# Changing a minibinder one residue at a time against a DUF1795 protein

The target is a DUF1795 domain-containing protein from Polyangiaceae, and the sequence shown may be just one domain of it.

Target sequence: MPFYHTQEAGFDIPAGWTDGSVNMLEYRRPEGLMRLVLARTPEGGKALSALVEARLVEQRRQLPFYELTRRAEALTAGVPSIETVATFREGDQVSYQRSLCLVFKPSFLVLAVHGPVALQADLDAMFEQAVTTLRPRPRGN

The binder is a 68-residue minibinder.

Starting design: SNDSAFYLSIVVDLQRRLNYDEERLRELQARRAAGEDVGEVERQIRQVRAQMANVRRQIAEYRRKAAQ

This is the structural model for those sequences.
């Protein structure tokens, strides 16, 4: 019986269930909300670059005034990763998003920070702390 | 509010999951039609449909938040 846990509690779940959660941590600043988000999708046998390019196409299509300002390849926790940085506009406010995309089989993971562009330095610091401490969870917890 | 685009960015990521589930469902339905391991395939179909229903509820919720 697999064990599932959150920050608050843990419990047994039937085998074969898939975690469909989007995790979202928030921190309130005078300038607005800082958010750290983890999204997950099965990688489905697709290459990391193909998964990322498909995501960027959809972001450009759906997000207002989307502008991709950086796309870079790296290693994170010993595996290939792709970092993207983008801005998009909502009314008078420009939002900053920095994302790390990688595959921890069988999942495609996106770890992103999001917030007002005025908080970019703090968002970068949070992103870098999360990325440098990122570790895959051992199989069989 | 200023959160509308943020919620839409979440919808983008959830739509990718839904698209994957739709592809998986089509694959499972083809396997069932071909007679492969029907009992297990039917179990997996039920799981995928439940996952899709949950993802659709999440998408709808974030779209409502984006519209506020």
């Amino acid at each position: 019986m697999p064990f599932y846990h959150t920050q608050e509690a843990g419990f047994d779940i039937p085998a074969g269930w898939t975690d469909g959660s989007v995790n979202m941590l928030e921190y309130r600043r005078p300038e607005g909300l800082m958010r750290l988000v983890l999204a997950r999708t099965p990688e489905g046998g697709k290459a990391l670059s193909a998964l990322v390019e498909a995501r960027l196409v959809e972001q450009r299509r759906q997000l207002p005034f989307y502008e991709l300002t950086r796309r870079a390849e790296a290693l994170t926790a010993g595996v290939p990763s792709i970092e993207t940085v983008a801005t998009f506009r909502e009314g008078d406010q420009v939002s900053y998003q920095r994302s790390l995309c990688l595959v921890f089989k069988p999942s495609f993971l996106v770890l992103a920070v999001h917030g007002p562009v005025a908080l970019q330095a703090d968002l970068d610091a949070m992103f870098e702390q999360a990325v440098t401490t990122l570790r895959p969870r051992p199989r069989g917890n | 509010s200023n959160d509308s685009a943020f919620y839409l960015s979440i919808v983008v990521d959830l739509q990718r999951r839904l698209n994957y589930d739709e592809e998986r469902l089509r694959e499972l339905q083809a396997r069932r039609a071909a007679g492969e391991d029907v009992g297990e395939v039917e179990r997996q179909i039920r799981q995928v449909r439940a996952q899709m229903a949950n993802v659709r509820r999440q998408i709808a919720e974030y779209r409502r938040k984006a519209a506020q």

The site spans several target strands, which carry Met24, Arg35, Val37, Ala39, Phe88 and His114, along with a helix bearing Arg55, Glu58 and Gln62, and nearby loops. The binder meets it mostly through its first helix.

All structures and outcomes here come from computer prediction, with no experimental check. Each round makes a change to the template, meaning the best design so far, and is compared with it.

## Round 1: S9T

S9T is superior to the starting design by the score. Ser9, in the binder's first helix, rests against target Leu63. Threonine keeps that contact and also reaches target Phe88, so its extra methyl group probably fills space between two hydrophobic side chains. Binder Val12 gains contact with Leu63 too, while binder Gln15 loses a hydrogen bond to target Gln62. Thr9 enters the template.

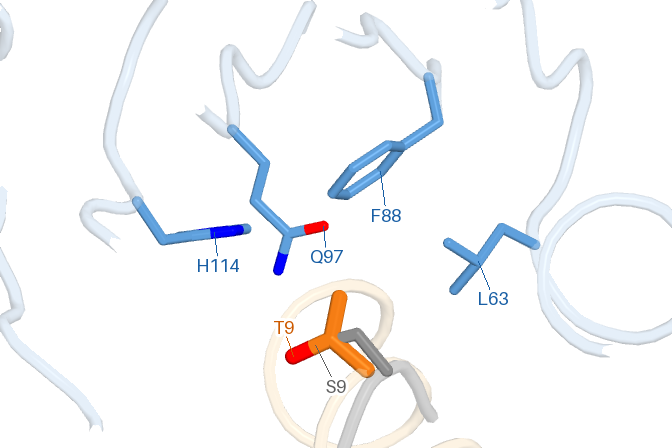
S9T near target Leu63 and Phe88, with the old side chain gray, the new one orange and target residues blue. The close-ups each come from a single predicted structure, whose polar contacts are dashed; the discussion ignores those that don't recur across predictions.

## Round 2: R17H

By the score, R17H is inferior, and Arg17 stays. This first-helix arginine lies against target Pro42, whereas histidine touches both Pro42 and Thr41. Its neighbour Arg16 gains a hydrogen bond to the Pro42 backbone but loses contact with target Arg55, and binder Val12 leaves target Leu63. These mixed shifts give no clear explanation.

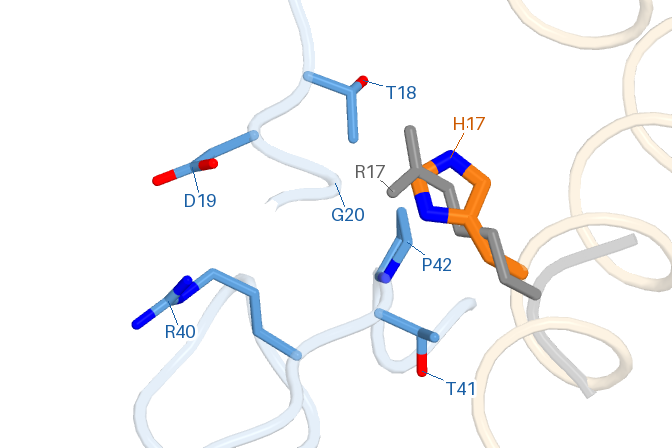
R17H beside target Thr41 and Pro42.

## Round 3: A5V

A5V leaves the score about level. Ala5, near the start of the first helix, touches target Phe88. Valine adds contact with target Pro64 and Glu90, plus a backbone hydrogen bond to Glu90. There is evidently room for a small branched side chain, but the added contacts bring no clear benefit, and the template is unchanged.

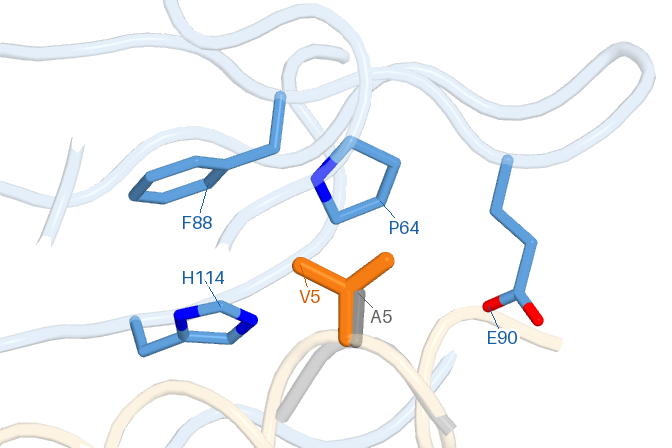
A5V among target Pro64, Phe88 and Glu90.

## Round 4: Y62L

The score hardly responds to Y62L. Tyr62, on the binder's second helix, leans on target Met24, while leucine finds no lasting contact with the target. The ring's contribution therefore seems minor, perhaps because binder Phe6 also covers Met24. The change is not adopted.

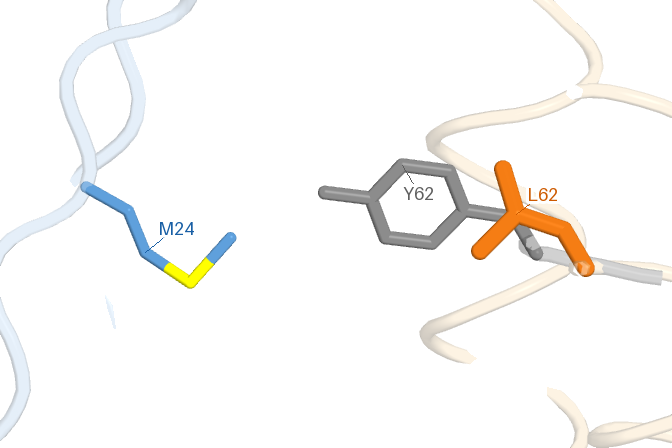
Y62L near target Met24.

## Round 5: D13E

D13E is far superior by the score. Asp13, midway along the first helix, touches target Ala39 and forms a salt bridge with target Arg55. Glutamate keeps both and also lies against Arg55, while binder Arg17 gains contact with target Thr41. The charge is the same, so the extra methylene probably lets the carboxylate meet the arginine at a more comfortable distance. The template now carries S9T+D13E.

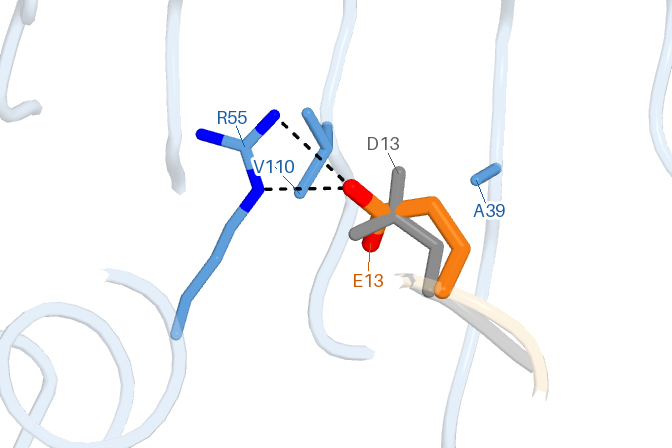
D13E with target Ala39 and Arg55.

## Round 6: R16Q

R16Q scores about the same as the template. Arg16, in the first helix, hydrogen-bonds to the backbone of target Leu51 and rests on target Arg55 and Phe108. Glutamine retains only the Arg55 contact, and binder Tyr20 picks up target Gly44. Arginine's wider reach apparently adds little, though it stays in the template.

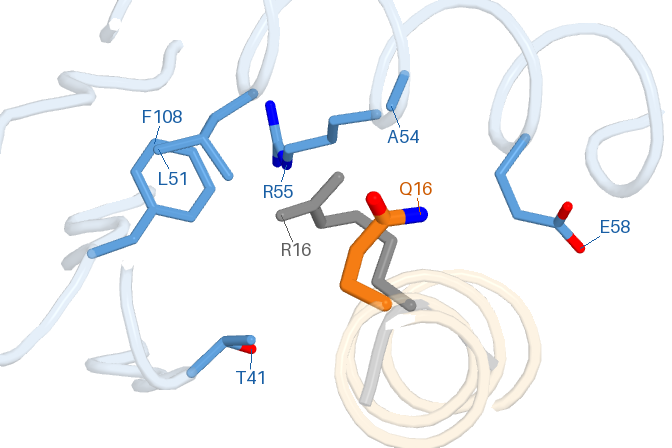
R16Q near target Leu51, Arg55 and Phe108.

## Round 7: E23D

With E23D, the score is essentially unchanged. Glu23, farther along the first helix, forms a salt bridge with Lys46 in a target loop, and the shorter aspartate does likewise. A flexible lysine can plausibly adjust to either length. Glu23 is retained.

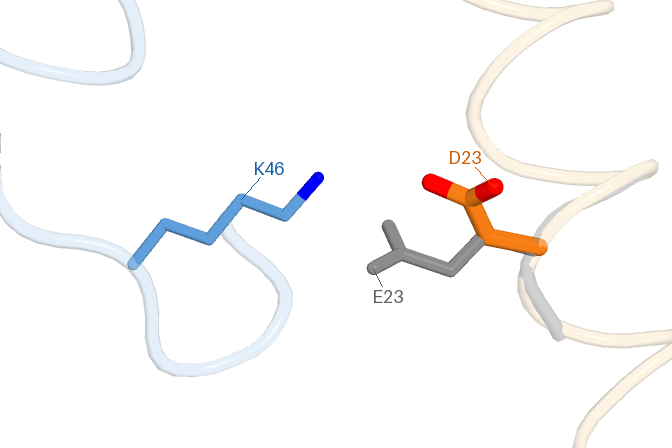
E23D opposite target Lys46.

## Round 8: R17D

R17D proves inferior by the score and is dropped. Binder Arg17 now touches target Thr41 and Pro42, but aspartate reaches only Thr41. Losing Pro42 cannot be the general explanation, since histidine kept that contact and was also inferior. Arginine's length, charge or good fit to a helix may matter, but the contacts do not settle which.

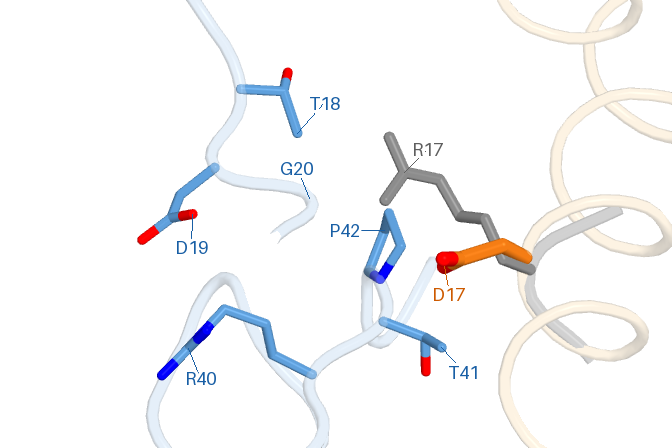
R17D beside target Thr41 and Pro42.

## Round 9: T9D

The score marks T9D as far inferior. Binder Thr9 nestles against target Leu63 and Phe88. Aspartate keeps Leu63 and hydrogen-bonds to target Gln59 and Gln97, but loses Phe88, and binder Val12 loses Leu63. The new bonds probably cannot repay the cost of removing water from a charged group in this hydrophobic spot. Thr9 stays.

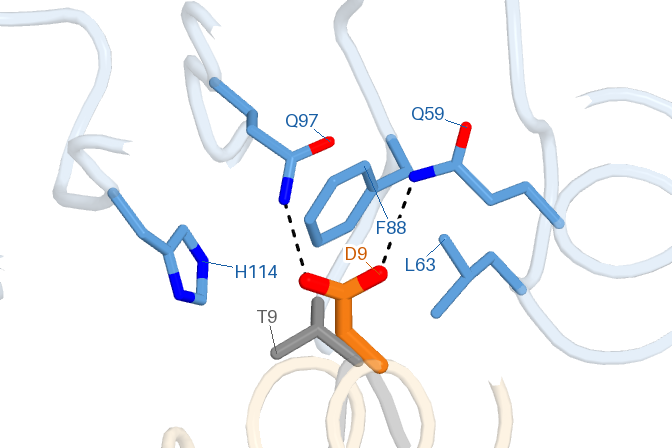
T9D among target Gln59, Leu63, Phe88 and Gln97.

## Round 10: R16K

R16K is neither superior nor inferior by the score. Like binder Arg16, lysine lies against target Arg55 and Phe108. It gives up the hydrogen bond to the target Leu51 backbone, touches target Thr41 and brings its positive charge close to that of Arg55. These differences appear to matter little, and the template keeps arginine.

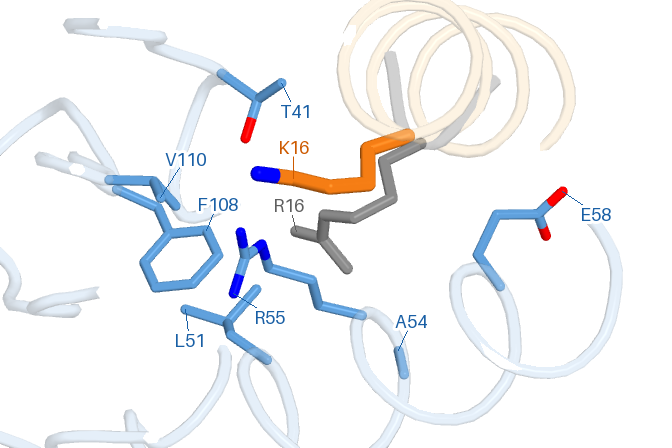
R16K near target Thr41, Arg55 and Phe108.

## Round 11: R63Q

There is no real movement in the score with R63Q. Arg63, on the binder's second helix, hydrogen-bonds to target Gln62, while glutamine makes no persistent contact. The bond seems dispensable, as is common where water can take a partner's place. The change is set aside.

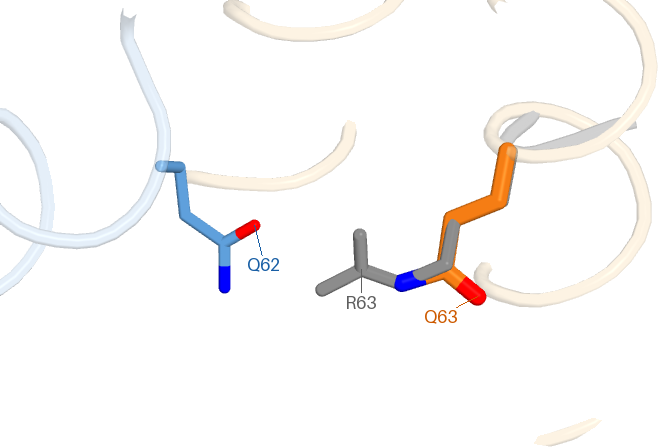
R63Q near target Gln62.

## Round 12: F6V

F6V is far inferior by the score. Phe6, early in the first helix, spreads over Met24, Arg35, Val37 and His114 on the target's strands. Valine reaches only Arg35 and His114, and the salt bridge from binder Asp3 to Arg35 disappears. Valine is hydrophobic but likely too small to cover the patch, so Phe6 remains.

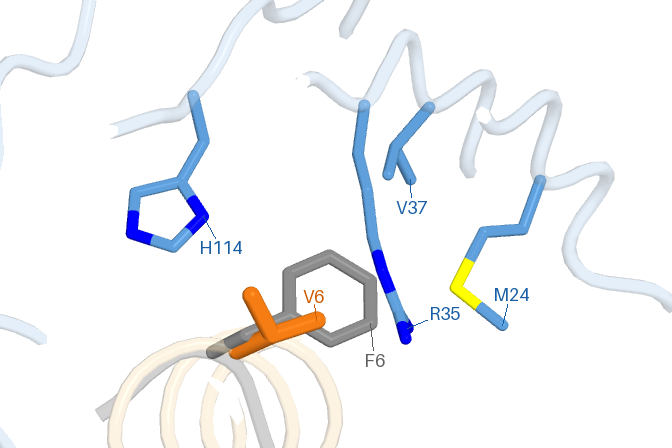
F6V over target Met24, Arg35, Val37 and His114.

## Round 13: L8K

L8K ends up roughly even with the template by the score. Leu8, in the first helix, only grazes target Gln62, Leu63, Pro64 and Glu90. Lysine forms a salt bridge with Glu90, but at the rim of the interface, water probably screens much of that attraction. The template keeps Leu8.

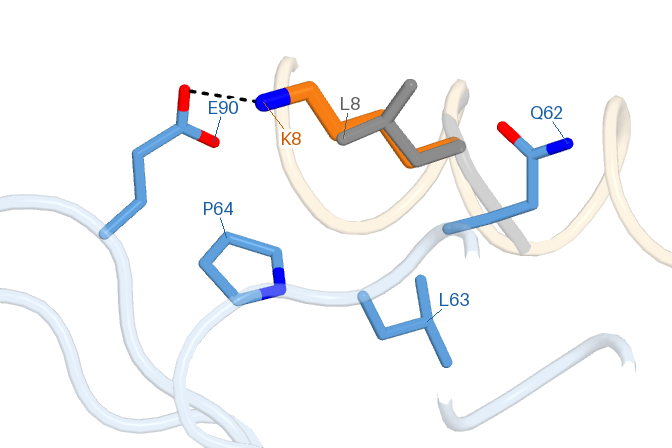
L8K near target Pro64 and Glu90.

## Round 14: Q15D

Judged by the score, Q15D is inferior. Binder Gln15, in the first helix, rests against Glu58 on the target's helix. Aspartate gains a salt bridge with target Arg61 and a hydrogen bond to target Gln62, but puts a negative charge beside Glu58. That repulsion, perhaps with aspartate's poor fit to helices, may outweigh both gains. Gln15 is kept.

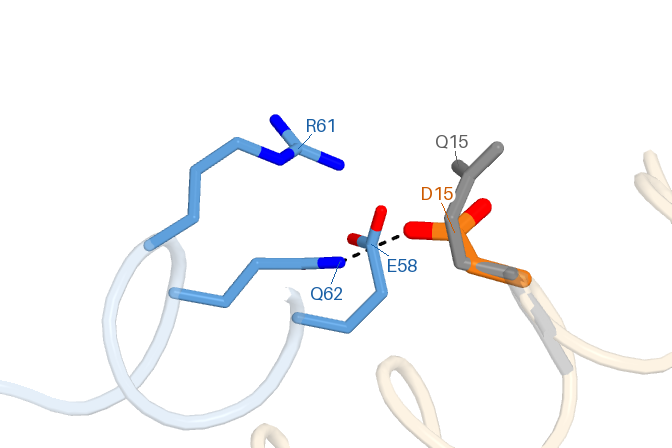
Q15D facing target Glu58, Arg61 and Gln62.

## Round 15: F6Q

F6Q comes out far inferior by the score and is discarded. Glutamine hydrogen-bonds to target Arg35 and touches His114, but abandons the contacts that binder Phe6 makes with Met24 and Val37. Binder Thr9 gains a hydrogen bond to His114, while binder Asp3 loses its salt bridge to Arg35. Valine lost the same Met24, Val37 and Asp3 interactions, suggesting that the large ring both covers the patch and steadies this end of the helix.

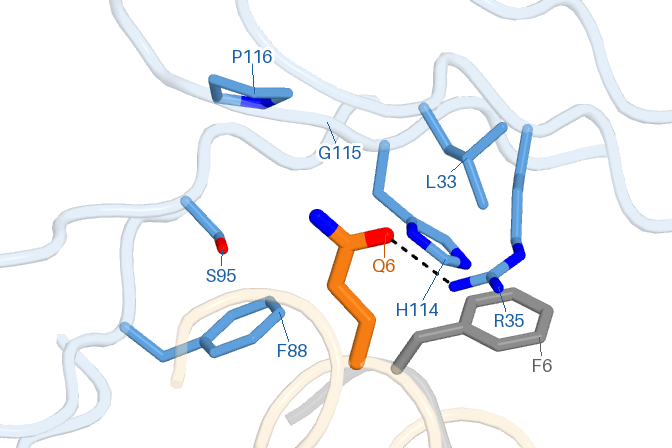
F6Q near target Arg35 and His114.

## Round 16: R16G

The score stays about where it was with R16G. Glycine loses binder Arg16's contacts with target Leu51, Arg55 and Phe108, and merely brushes Thr41; binder Tyr20 gains target Gly44. With glutamine, lysine and glycine all tolerated, this side chain appears to add little to predicted binding. The template is unchanged.

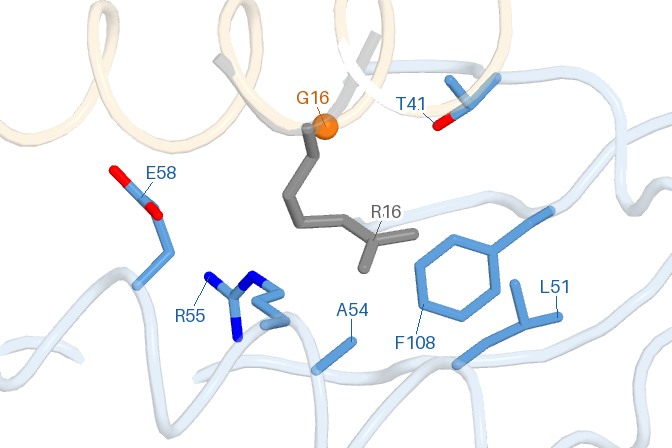
R16G near target Thr41, Arg55 and Phe108.

## Round 17: E13Q

By the score, E13Q is far inferior. Glutamine touches target Ala39 as binder Glu13 does, but offers target Arg55 a neutral hydrogen bond in place of the salt bridge. Binder Arg16 also loses target Phe108, and binder Arg17 loses target Thr41. Glutamine is nearly glutamate's size, so together with round 5 this suggests that both charge and reach matter. Glu13 stays.

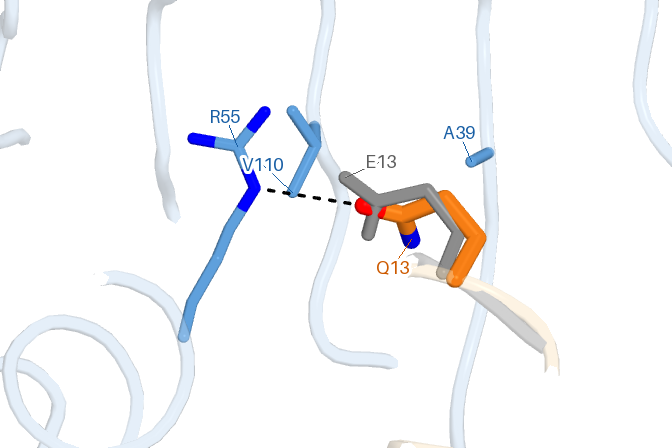
E13Q with target Ala39 and Arg55.

## Round 18: A5L

A5L is superior by the score. Where binder Ala5 touches only target Phe88, leucine also meets Pro64, Arg89, Glu90 and Ser95, and binder Ser1 gains a backbone hydrogen bond to Glu90. Valine brought no benefit and did not reach Arg89 or Ser95, so leucine's greater length probably fills this hollow more completely. The template becomes A5L+S9T+D13E.

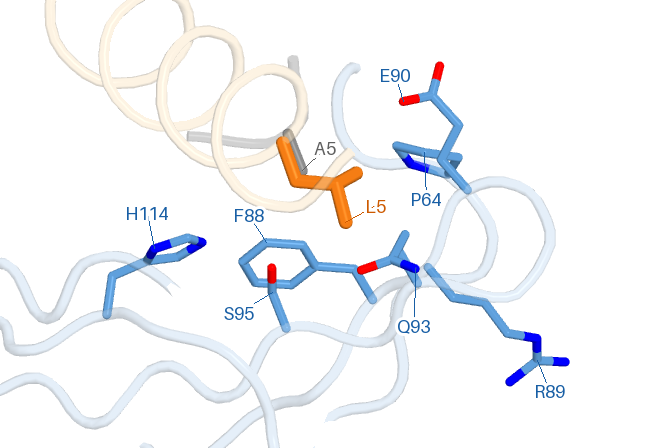
A5L among target Pro64, Phe88, Arg89, Glu90 and Ser95.

## Round 19: E23N

E23N makes little difference to the score. Binder Glu23's salt bridge with target Lys46 gives way to a glancing contact from asparagine. Unlike the pairing at position 13, this one seems expendable, perhaps because it sits at the edge of the site. The change is not carried forward.

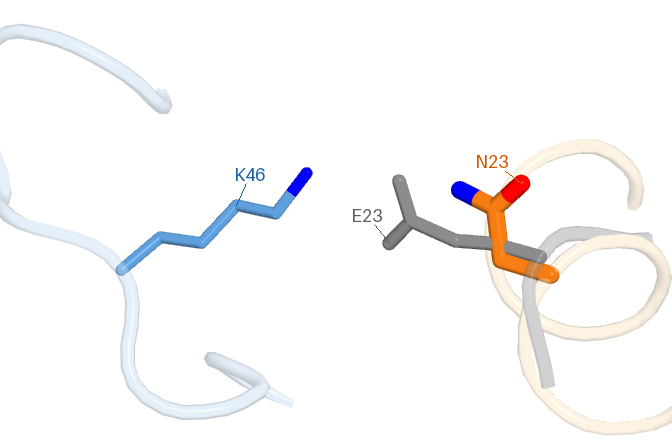
E23N opposite target Lys46.

## The best design

The best design carries A5L+S9T+D13E. It is far superior to the start by the score, and its interface is predicted with confidence.

Final sequence: SNDSLFYLTIVVELQRRLNYDEERLRELQARRAAGEDVGEVERQIRQVRAQMANVRRQIAEYRRKAAQ

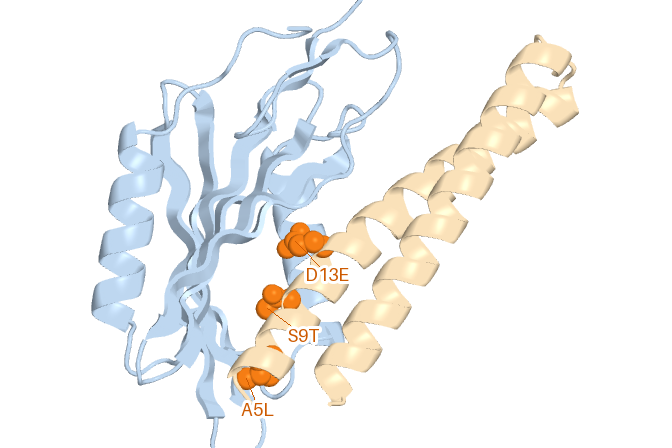
The whole final complex, with the target pale blue, the binder pale orange and the side chains changed by A5L+S9T+D13E as orange spheres.

## What this target wants from a binder

The predictions favor an interface carried by binder positions 5, 6, 9 and 13, on one face of the first helix. Position 5 does best with a hydrophobic side chain of leucine's reach beside target Phe88. Position 6 calls for a large ring such as phenylalanine over target Met24 and Val37. Position 9 suits small, uncharged threonine against target Leu63 and Phe88, and position 13 needs glutamate's length and charge to meet target Arg55. Arginine is preferred at 17, for unclear reasons, while positions 8, 16, 23, 62 and 63 tolerate the changes tried.

The predictions argue against a small or polar residue at 6, aspartate at 9 or 15, a neutral amide at 13, and histidine or aspartate at 17. They also warn against trading hydrophobic contact for extra hydrogen bonds, or expecting much from salt bridges at the rim.